Client: The target is [acyl-carrier-protein] S-malonyltransferase from Gammaproteobacteria.

Target sequence: MKILFTFPGQGTQHPGMLQQLPGTELAQAREVLGAEVDTLDTPEVLKHTRAVQLALLIAGVAWAHELERRGVSPDIVSGLSIGAYPAAVVAGALDFTDALNLVALRGDLMEQAYRTATA

Starting minibinder: MRRVRGELYVEVNGFLIIAIIEDEEELRRIMPAVRGFAPFFRELRLRLEVGDEEVELRIKNPDLSLSEEEIRREFDAFVRRAERELRR

In silico complex, binder last:
Amino acid sequence: MKILFTFPGQGTQHPGMLQQLPGTELAQAREVLGAEVDTLDTPEVLKHTRAVQLALLIAGVAWAHELERRGVSPDIVSGLSIGAYPAAVVAGALDFTDALNLVALRGDLMEQAYRTATA
Amino acid sequence: MRRVRGELYVEVNGFLIIAIIEDEEELRRIMPAVRGFAPFFRELRLRLEVGDEEVELRIKNPDLSLSEEEIRREFDAFVRRAERELRR
């Protein structure tokens, strides 16, 4: 039997996706990013790629770890674009705290590049 | 001589589970684990091919409002249907 966890890219986010998450990942994200975490999954904030990327990372890792705790472990993990970060965390190749910082930076740089290109 | 093949697709907030089931023993092994996560699925599809027949389970739970017992009943009914096809 082969089990694949695949972590999707932007477009799959939902308002409220950070509510009622299992485990400690949301609390860890709050320690790293501060109060920003409390509004990441609101409709207005999810219009920004930084928030989408962070929300997908936090929710993806929290649920994947919960499924693993409940006996559903992947043989293969994969991720499309931003999904590579939660995939790497679940594979054990990247610490969740480091992923939070990298994705926050990635989102910041993408928004900066967008503003520069449109100027 | 009936071949059993199956595909499990599970959508959870933030990722997808895809599993390939190649025989009856694998089906029996995965079902208890999947049942344990039932309240967290936004969508689950499990499709089995048994000879020329197809048996399918589909659960939509977009608001996570279905109870564990309701979801387990759906799984149990599906397993009974699948076992009947396997015994033909």
């Amino acid at each position: 039997m082969k089990i694949l966890f695949t972590f999707p890219g932007q477009g799959t986010q939902h308002p409220g996706m950070l509510q009622q998450l299992p485990g400690t990942e949301l609390a860890q994200a709050r320690e790293v990013l501060g109060a920003e975490v409390d509004t990441l999954d609101t409709p207005e904030v999810l219009k920004h790629t930084r928030a989408v990327q962070l929300a997908l990372l936090i929710a993806g890792v929290a649920w994947a770890h919960e499924l693993e705790r409940r006996g559903v472990s992947p043989d293969i993990v994969s991720g499309l674009s931003i999904g590579a970060y939660p995939a790497a965390v679940v594979a054990g190749a990247l610490d969740f705290t480091d992923a939070l910082n990298l994705v926050a930076l990635r989102g910041d740089l993408m928004e900066q590049a967008y503003r520069t290109a449109t100027a | 001589m009936r071949r059993v093949r199956g595909e499990l697709y599970v959508e959870v907030n933030g990722f997808l589970i895809i599993a390939i089931i190649e025989d009856e023993e694998e089906l029996r092994r995965i079902m208890p684990a999947v049942r344990g996560f039932a309240p967290f699925f936004r969508e689950l599809r499990l499709r089995l091919e048994v000879g020329d027949e197809e048996v399918e389970l589909r659960i939509k739970n977009p608001d996570l409002s279905l109870s564990e017992e309701e979801i387990r009943r759906e799984f149990d009914a599906f397993v009974r249907r699948a076992e009947r096809e396997l015994r033909r």

Consultant: All structures and binding outcomes here are computational predictions, and none has been measured.

Client: The first design is G14V+I20E. Binder loop residue G14 grazes target F7, P8 and G60, while I20 pairs its backbone with target K2. What happens?

Consultant: The pair is predicted to be neutral, so the starting binder remains the reference, the best design so far. V14 reaches target M17 and L56, and E20 keeps the backbone hydrogen bond. The added hydrophobic contact brings no evident net gain.

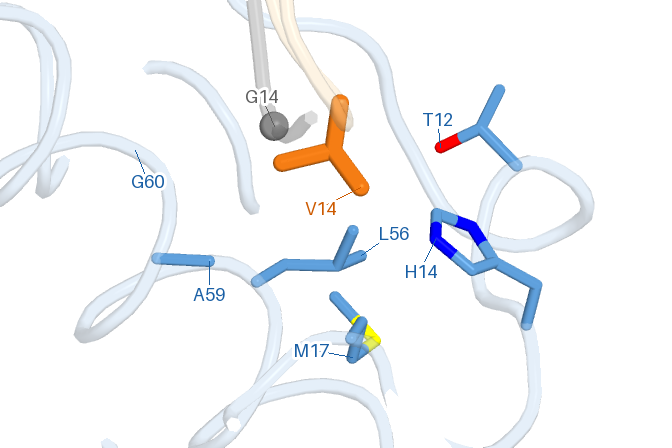
G14V near target H14, M17 and L56, with the old side chain gray, the new one orange and target residues blue. Only one of the repeated predictions is pictured each time, with dashes for its possible hydrogen bonds; the text counts only contacts that most of the models share.

Client: What about F15R+A19S, in the binder's second strand? F15 sits among target F5, F7, W63, A64 and L67, and A19 touches target I3.

Consultant: Predicted affinity falls sharply, and no reliable bound arrangement emerges. Burying a charged arginine in that hydrophobic pocket is the likely problem, although the serine may contribute.

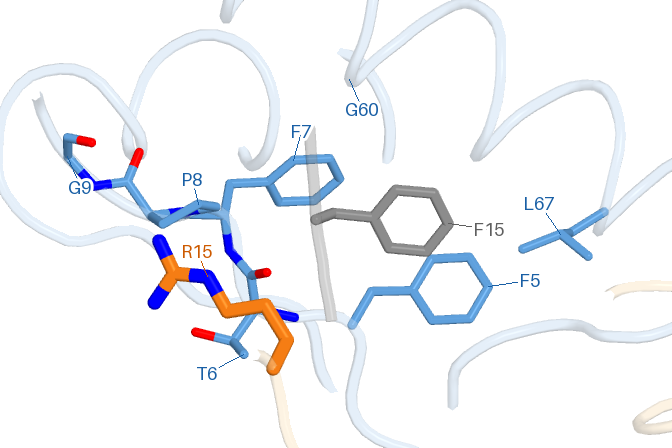
F15R overlaid on the earlier design's pose, near target F5, F7, G60 and L67.

Client: And N13I+F37L? Loop residue N13 touches target M17, while F37, in the binder's first helix, lies against target L67, R70 and V72.

Consultant: This comes out far ahead in the prediction and becomes the reference. I13 touches target H14 as well as M17, and L37 sits against target W63 and L67. Along the helix, I30, A33 and F40 gain contacts with target V72, R70 and Q20, respectively, though G36 and F40 lose their hold on R70. The smaller leucine may let the helix settle better, but neither substitution is tested alone.

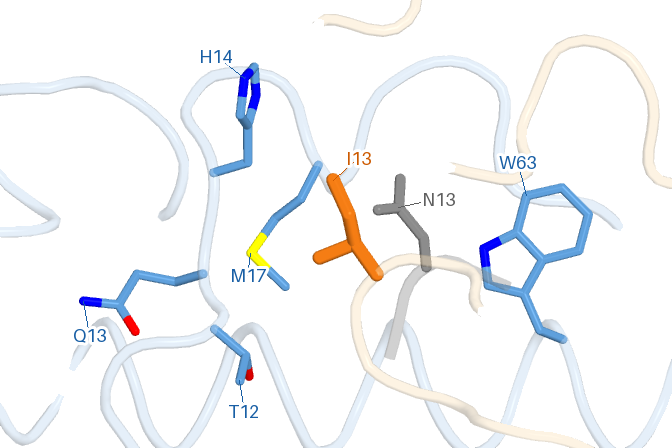
N13I with target H14, M17 and W63.

Client: Next is I18M+L37W. I18 pairs with and rests against target L4, and L37 contacts target W63 and L67.

Consultant: Predicted affinity is much lower. M18 keeps the pairing and adds target T6, while W37 trades target W63 for V72. The recently gained contacts of binder I13, I30 and A33 disappear. Tryptophan's bulk may displace the helix, though methionine could also cost something.

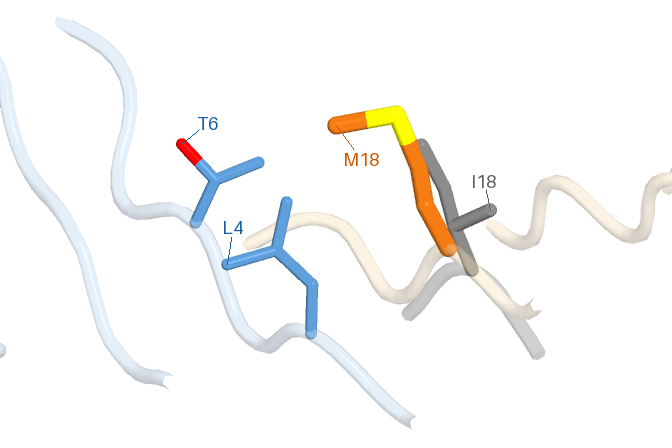
I18M beside target L4 and T6.

Client: How does I17Q+G36D fare? I17 lies against target F5 and L67, and G36 only brushes target R70.

Consultant: It comes out far behind in the prediction. D36 forms a salt bridge with target R70, but Q17 loses target L67, and neighboring packing loosens. The salt bridge apparently cannot offset placing a polar amide against a hydrophobic surface.

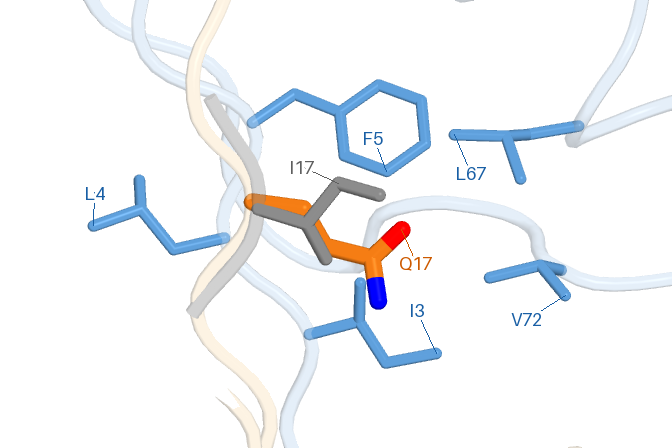
I17Q among target I3, F5, L67 and V72.

Client: What of A19E+A33D? A19 touches target I3, and A33 touches target R70 and V72.

Consultant: The pair is predicted to be strongly deleterious, with no dependable placement of the binder. Both alanines meet nonpolar groups, where larger, charged side chains probably lack room or water. Either could be responsible.

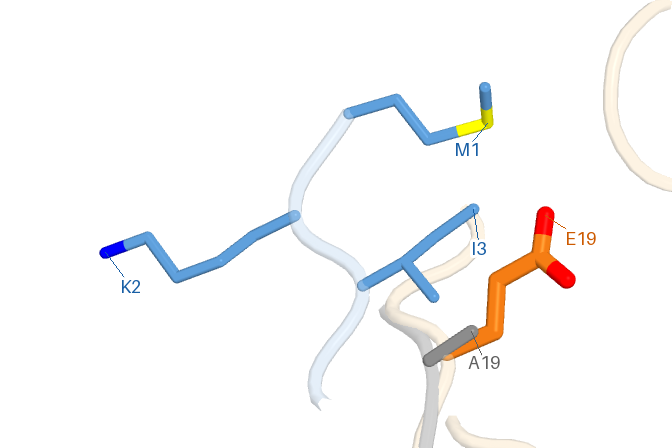
A19E with target M1, K2 and I3.

Client: Consider I18M+I20Q+L37V. I18 and I20 pair with target L4 and K2, while L37 meets target W63 and L67.

Consultant: Predicted affinity falls steeply. All three positions keep their partners, so the contacts do not explain it. Valine suits a helix less well than leucine, and replacing both isoleucines might weaken the strand, but those are conjectures.

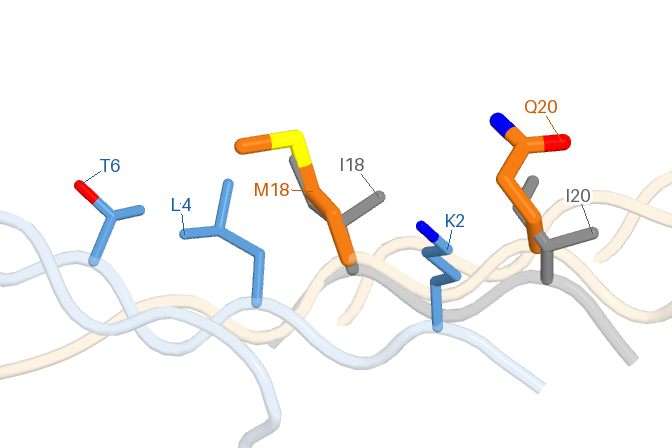
I18M+I20Q alongside target K2, L4 and T6.

Client: And E22I+I30M? Loop residue E22 hardly reaches target M1, while helix residue I30 contacts target M1 and V72.

Consultant: The design lands far behind the reference in the prediction. I22 now rests on target M1, and M30 keeps the same partners, leaving no obvious cause. Losing a charge from the loop or changing the side-chain shape at 30 might matter.

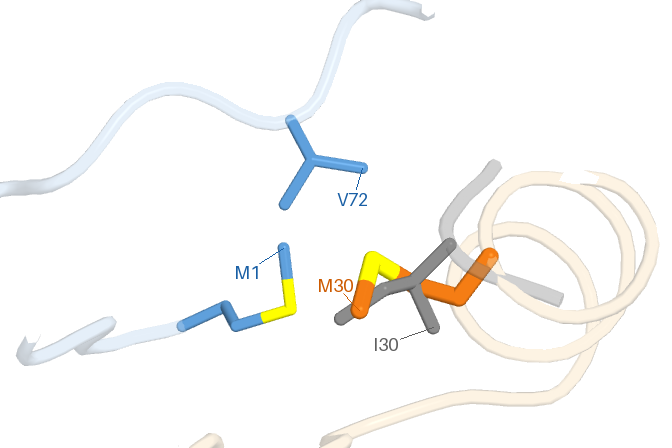
I30M with target M1 and V72.

Client: What does I20E+E26D do? I20 pairs with target K2, and E26 touches target M1 and hydrogen-bonds to its backbone.

Consultant: Predicted affinity rises, making this the reference. Both positions keep their contacts, while binder E22 gains a hydrogen bond to the backbone of target M1, and L16 reaches target P8. Acidic groups may suit the positive charge around the target's first residues. I20E also appears in the neutral pair with G14V, so its own contribution is unclear.

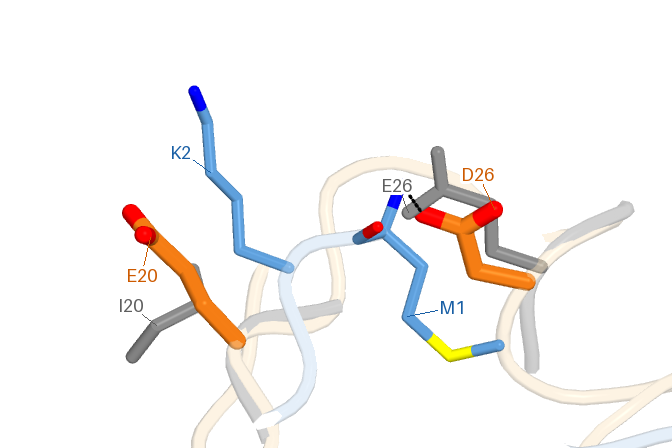
I20E+E26D beside target M1 and K2.

Client: Next comes Y9F+I13D+L16G. Y9 has no lasting target contact, I13 touches target H14 and M17, and L16 pairs with target T6 and lies against T6 and P8.

Consultant: Together they are predicted to be beneficial, and all three pass into the reference. F9 stays off the interface, and D13 keeps the same partners. G16 gives up side-chain packing but retains the pairing and adds a hydrogen bond from its backbone to target T6. Binder R42 swaps a hydrogen bond with target T12 for contact with H14. Glycine may let the strands approach more closely, though its effect is not isolated.

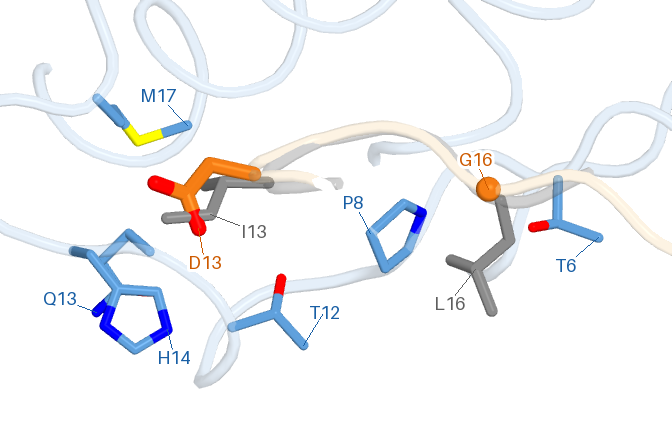
I13D+L16G with target T6, P8, H14 and M17.

Client: How about F15M+F41M? F15 occupies the pocket of target F5, F7, W63, A64 and L67, while F41 makes no consistent target contact.

Consultant: Predicted affinity is higher, and this becomes the reference. M15 keeps those pocket contacts and also reaches target G60, while M41 stays off the interface. Flexible methionine may conform well to the pocket, but an indirect effect from position 41 is also possible.

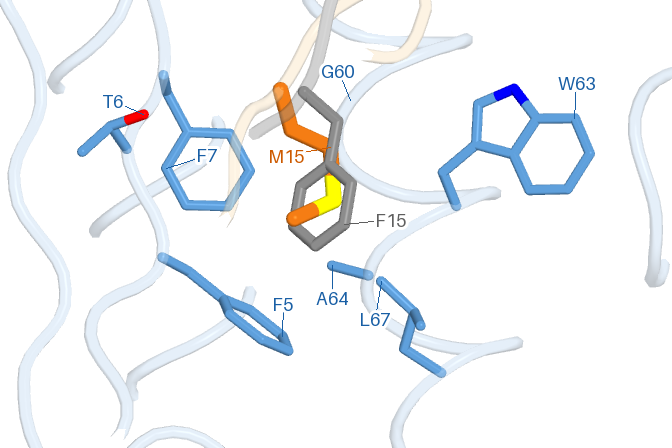
F15M among target F5, F7, G60, W63, A64 and L67.

Client: And I18T+D26T? I18 pairs with and touches target L4, and D26 contacts target M1, hydrogen-bonding to its backbone.

Consultant: This comes out behind in the prediction. T18 keeps its contacts, but T26 no longer engages the target, and binder I30 also loses target M1. A weaker hold on that end of the target is a plausible cause.

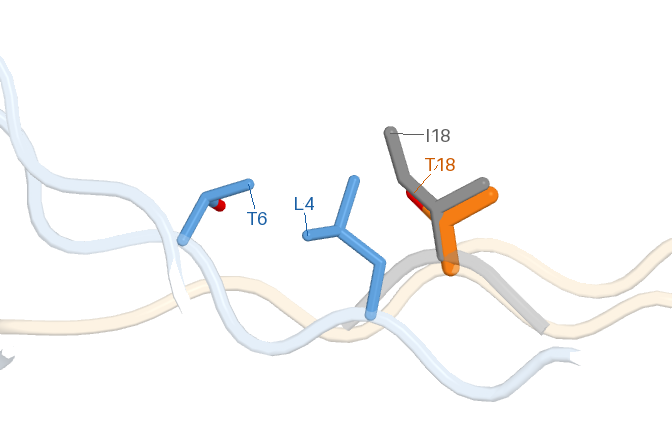
I18T next to target L4 and T6.

Client: What happens with D13N+A33K? In the reference, D13 touches target M17, and A33 touches target R70.

Consultant: Predicted affinity falls. N13 and K33 hydrogen-bond to the backbones of target M17 and R70, yet binder M15, L37 and F40 lose contact with target G60, R70 and Q20, respectively. The long lysine may shift the helix, sacrificing packing that the new hydrogen bonds do not repay.

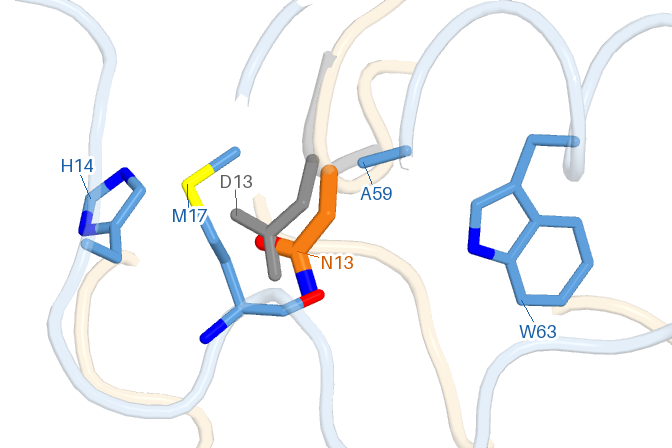
D13N near target H14, M17, A59 and W63.

Client: Then M15F+L37I? M15 fills the hydrophobic pocket, and L37 now lies against target E66, L67 and R70.

Consultant: Predicted affinity is about the same, so the reference stands. F15 keeps the pocket contacts except target G60, and I37 touches target W63 and L67. Binder E22 and D26 lose their hydrogen bonds to target M1, while D13 and E20 gain packing. Both substituted sites seem to tolerate these hydrophobic alternatives, although opposing effects could cancel.

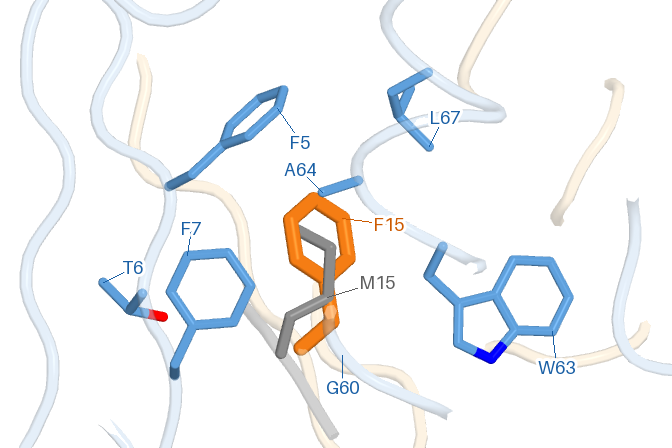
M15F among target F5, F7, G60, W63, A64 and L67.

Client: What about G16P+I18V+L37S? G16 and I18 pair with target T6 and L4, and L37 meets target E66, L67 and R70.

Consultant: The combination is predicted to be severely deleterious, and no convincing complex is modelled. Proline lacks the backbone NH used in strand pairing, and serine removes a hydrophobic side chain from the helix face. Either could disrupt the interface, and valine's share is unknown.

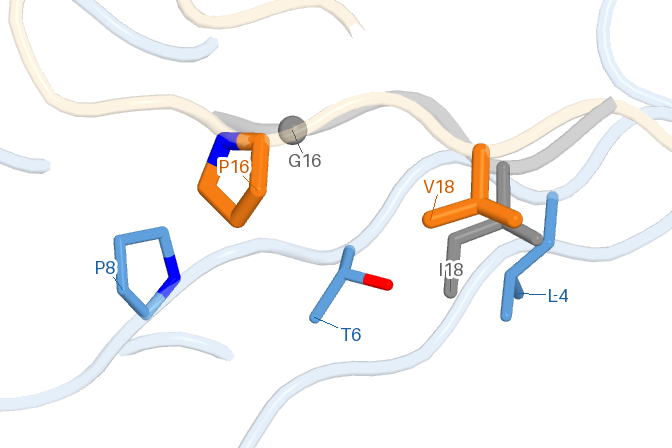
G16P+I18V with target L4, T6 and P8.

Client: How does V12W+D26Y do? V12, in the binder's first strand, touches target W63, and D26 hydrogen-bonds to the backbone of target M1.

Consultant: Predicted affinity is lower. W12 adds target L67, and Y26 touches target M1 and I3 but loses the hydrogen bond. Binder M15 also loses target G60. The extra aromatic surface may not compensate for the lost polar contact and altered pocket fit.

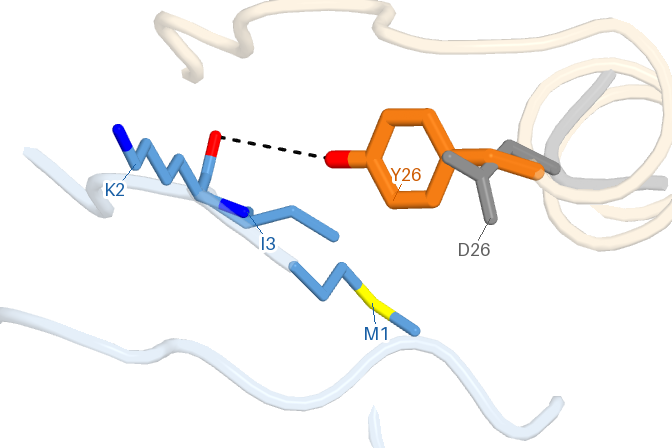
D26Y beside target M1, K2 and I3.

Client: And M15E+E22D? M15 sits in the hydrophobic pocket, while E22 rests on target M1 and hydrogen-bonds to its backbone.

Consultant: The prediction puts this behind the reference. E15 still touches target F5, F7 and A64, with a hydrogen bond to the A64 backbone, but loses G60, W63 and L67. D22 keeps its hydrogen bond without the packing. As with arginine earlier, a charge at 15 probably suits the pocket poorly.

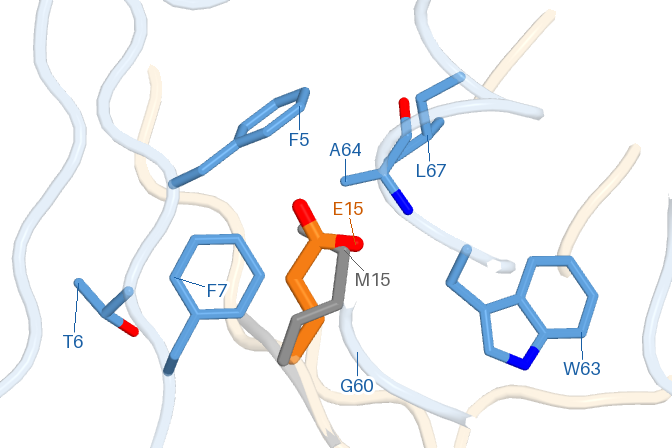
M15E with target F5, F7, G60, W63, A64 and L67.

Client: Which design is best overall?

Consultant: The reference established by F15M+F41M, whose predicted affinity is far higher than the starting binder's. Relative to the start, it carries Y9F+N13D+F15M+L16G+I20E+E26D+F37L+F41M.

Final sequence: MRRVRGELFVEVDGMGIIAEIEDEEDLRRIMPAVRGLAPFMRELRLRLEVGDEEVELRIKNPDLSLSEEEIRREFDAFVRRAERELRR

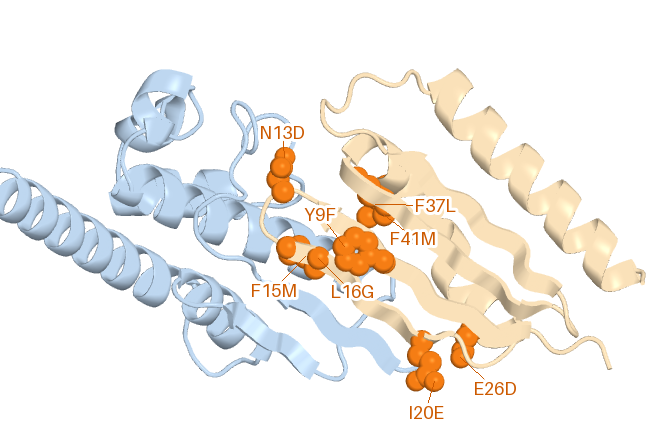
The whole final complex, with the target pale blue, the binder pale orange and side chains that differ from the start as orange spheres.

Client: So what does this target want from a binder?

Consultant: The predictions favor a binder strand whose backbone at 16, 18 and 20 pairs with target T6, L4 and K2. Glycine at 16 and glutamate at 20 are compatible with that pairing. Isoleucine is the safest choice at 18, since every design replacing it falls behind. Substitutions always come in groups, however, so all these single-position preferences are inferences.

The hydrophobic center favors methionine or phenylalanine at 15, among target F5, F7, W63, A64 and L67, supported by binder V12, I17 and a small A19. On the binder helix, the predictions favor I30, a small A33 and leucine or perhaps isoleucine at 37, against target L67. At the edge, they favor acidic E22 and D26, hydrogen-bonded to the backbone of target M1.

They argue against charge at 15, 19 or 33, a polar residue at 17, proline in the pairing strand, threonine or tyrosine at 26, and much bulkier or smaller side chains at 37. Preserving the strand pairing and hydrophobic fit appears to matter more than adding a salt bridge, a hydrogen bond or a larger ring.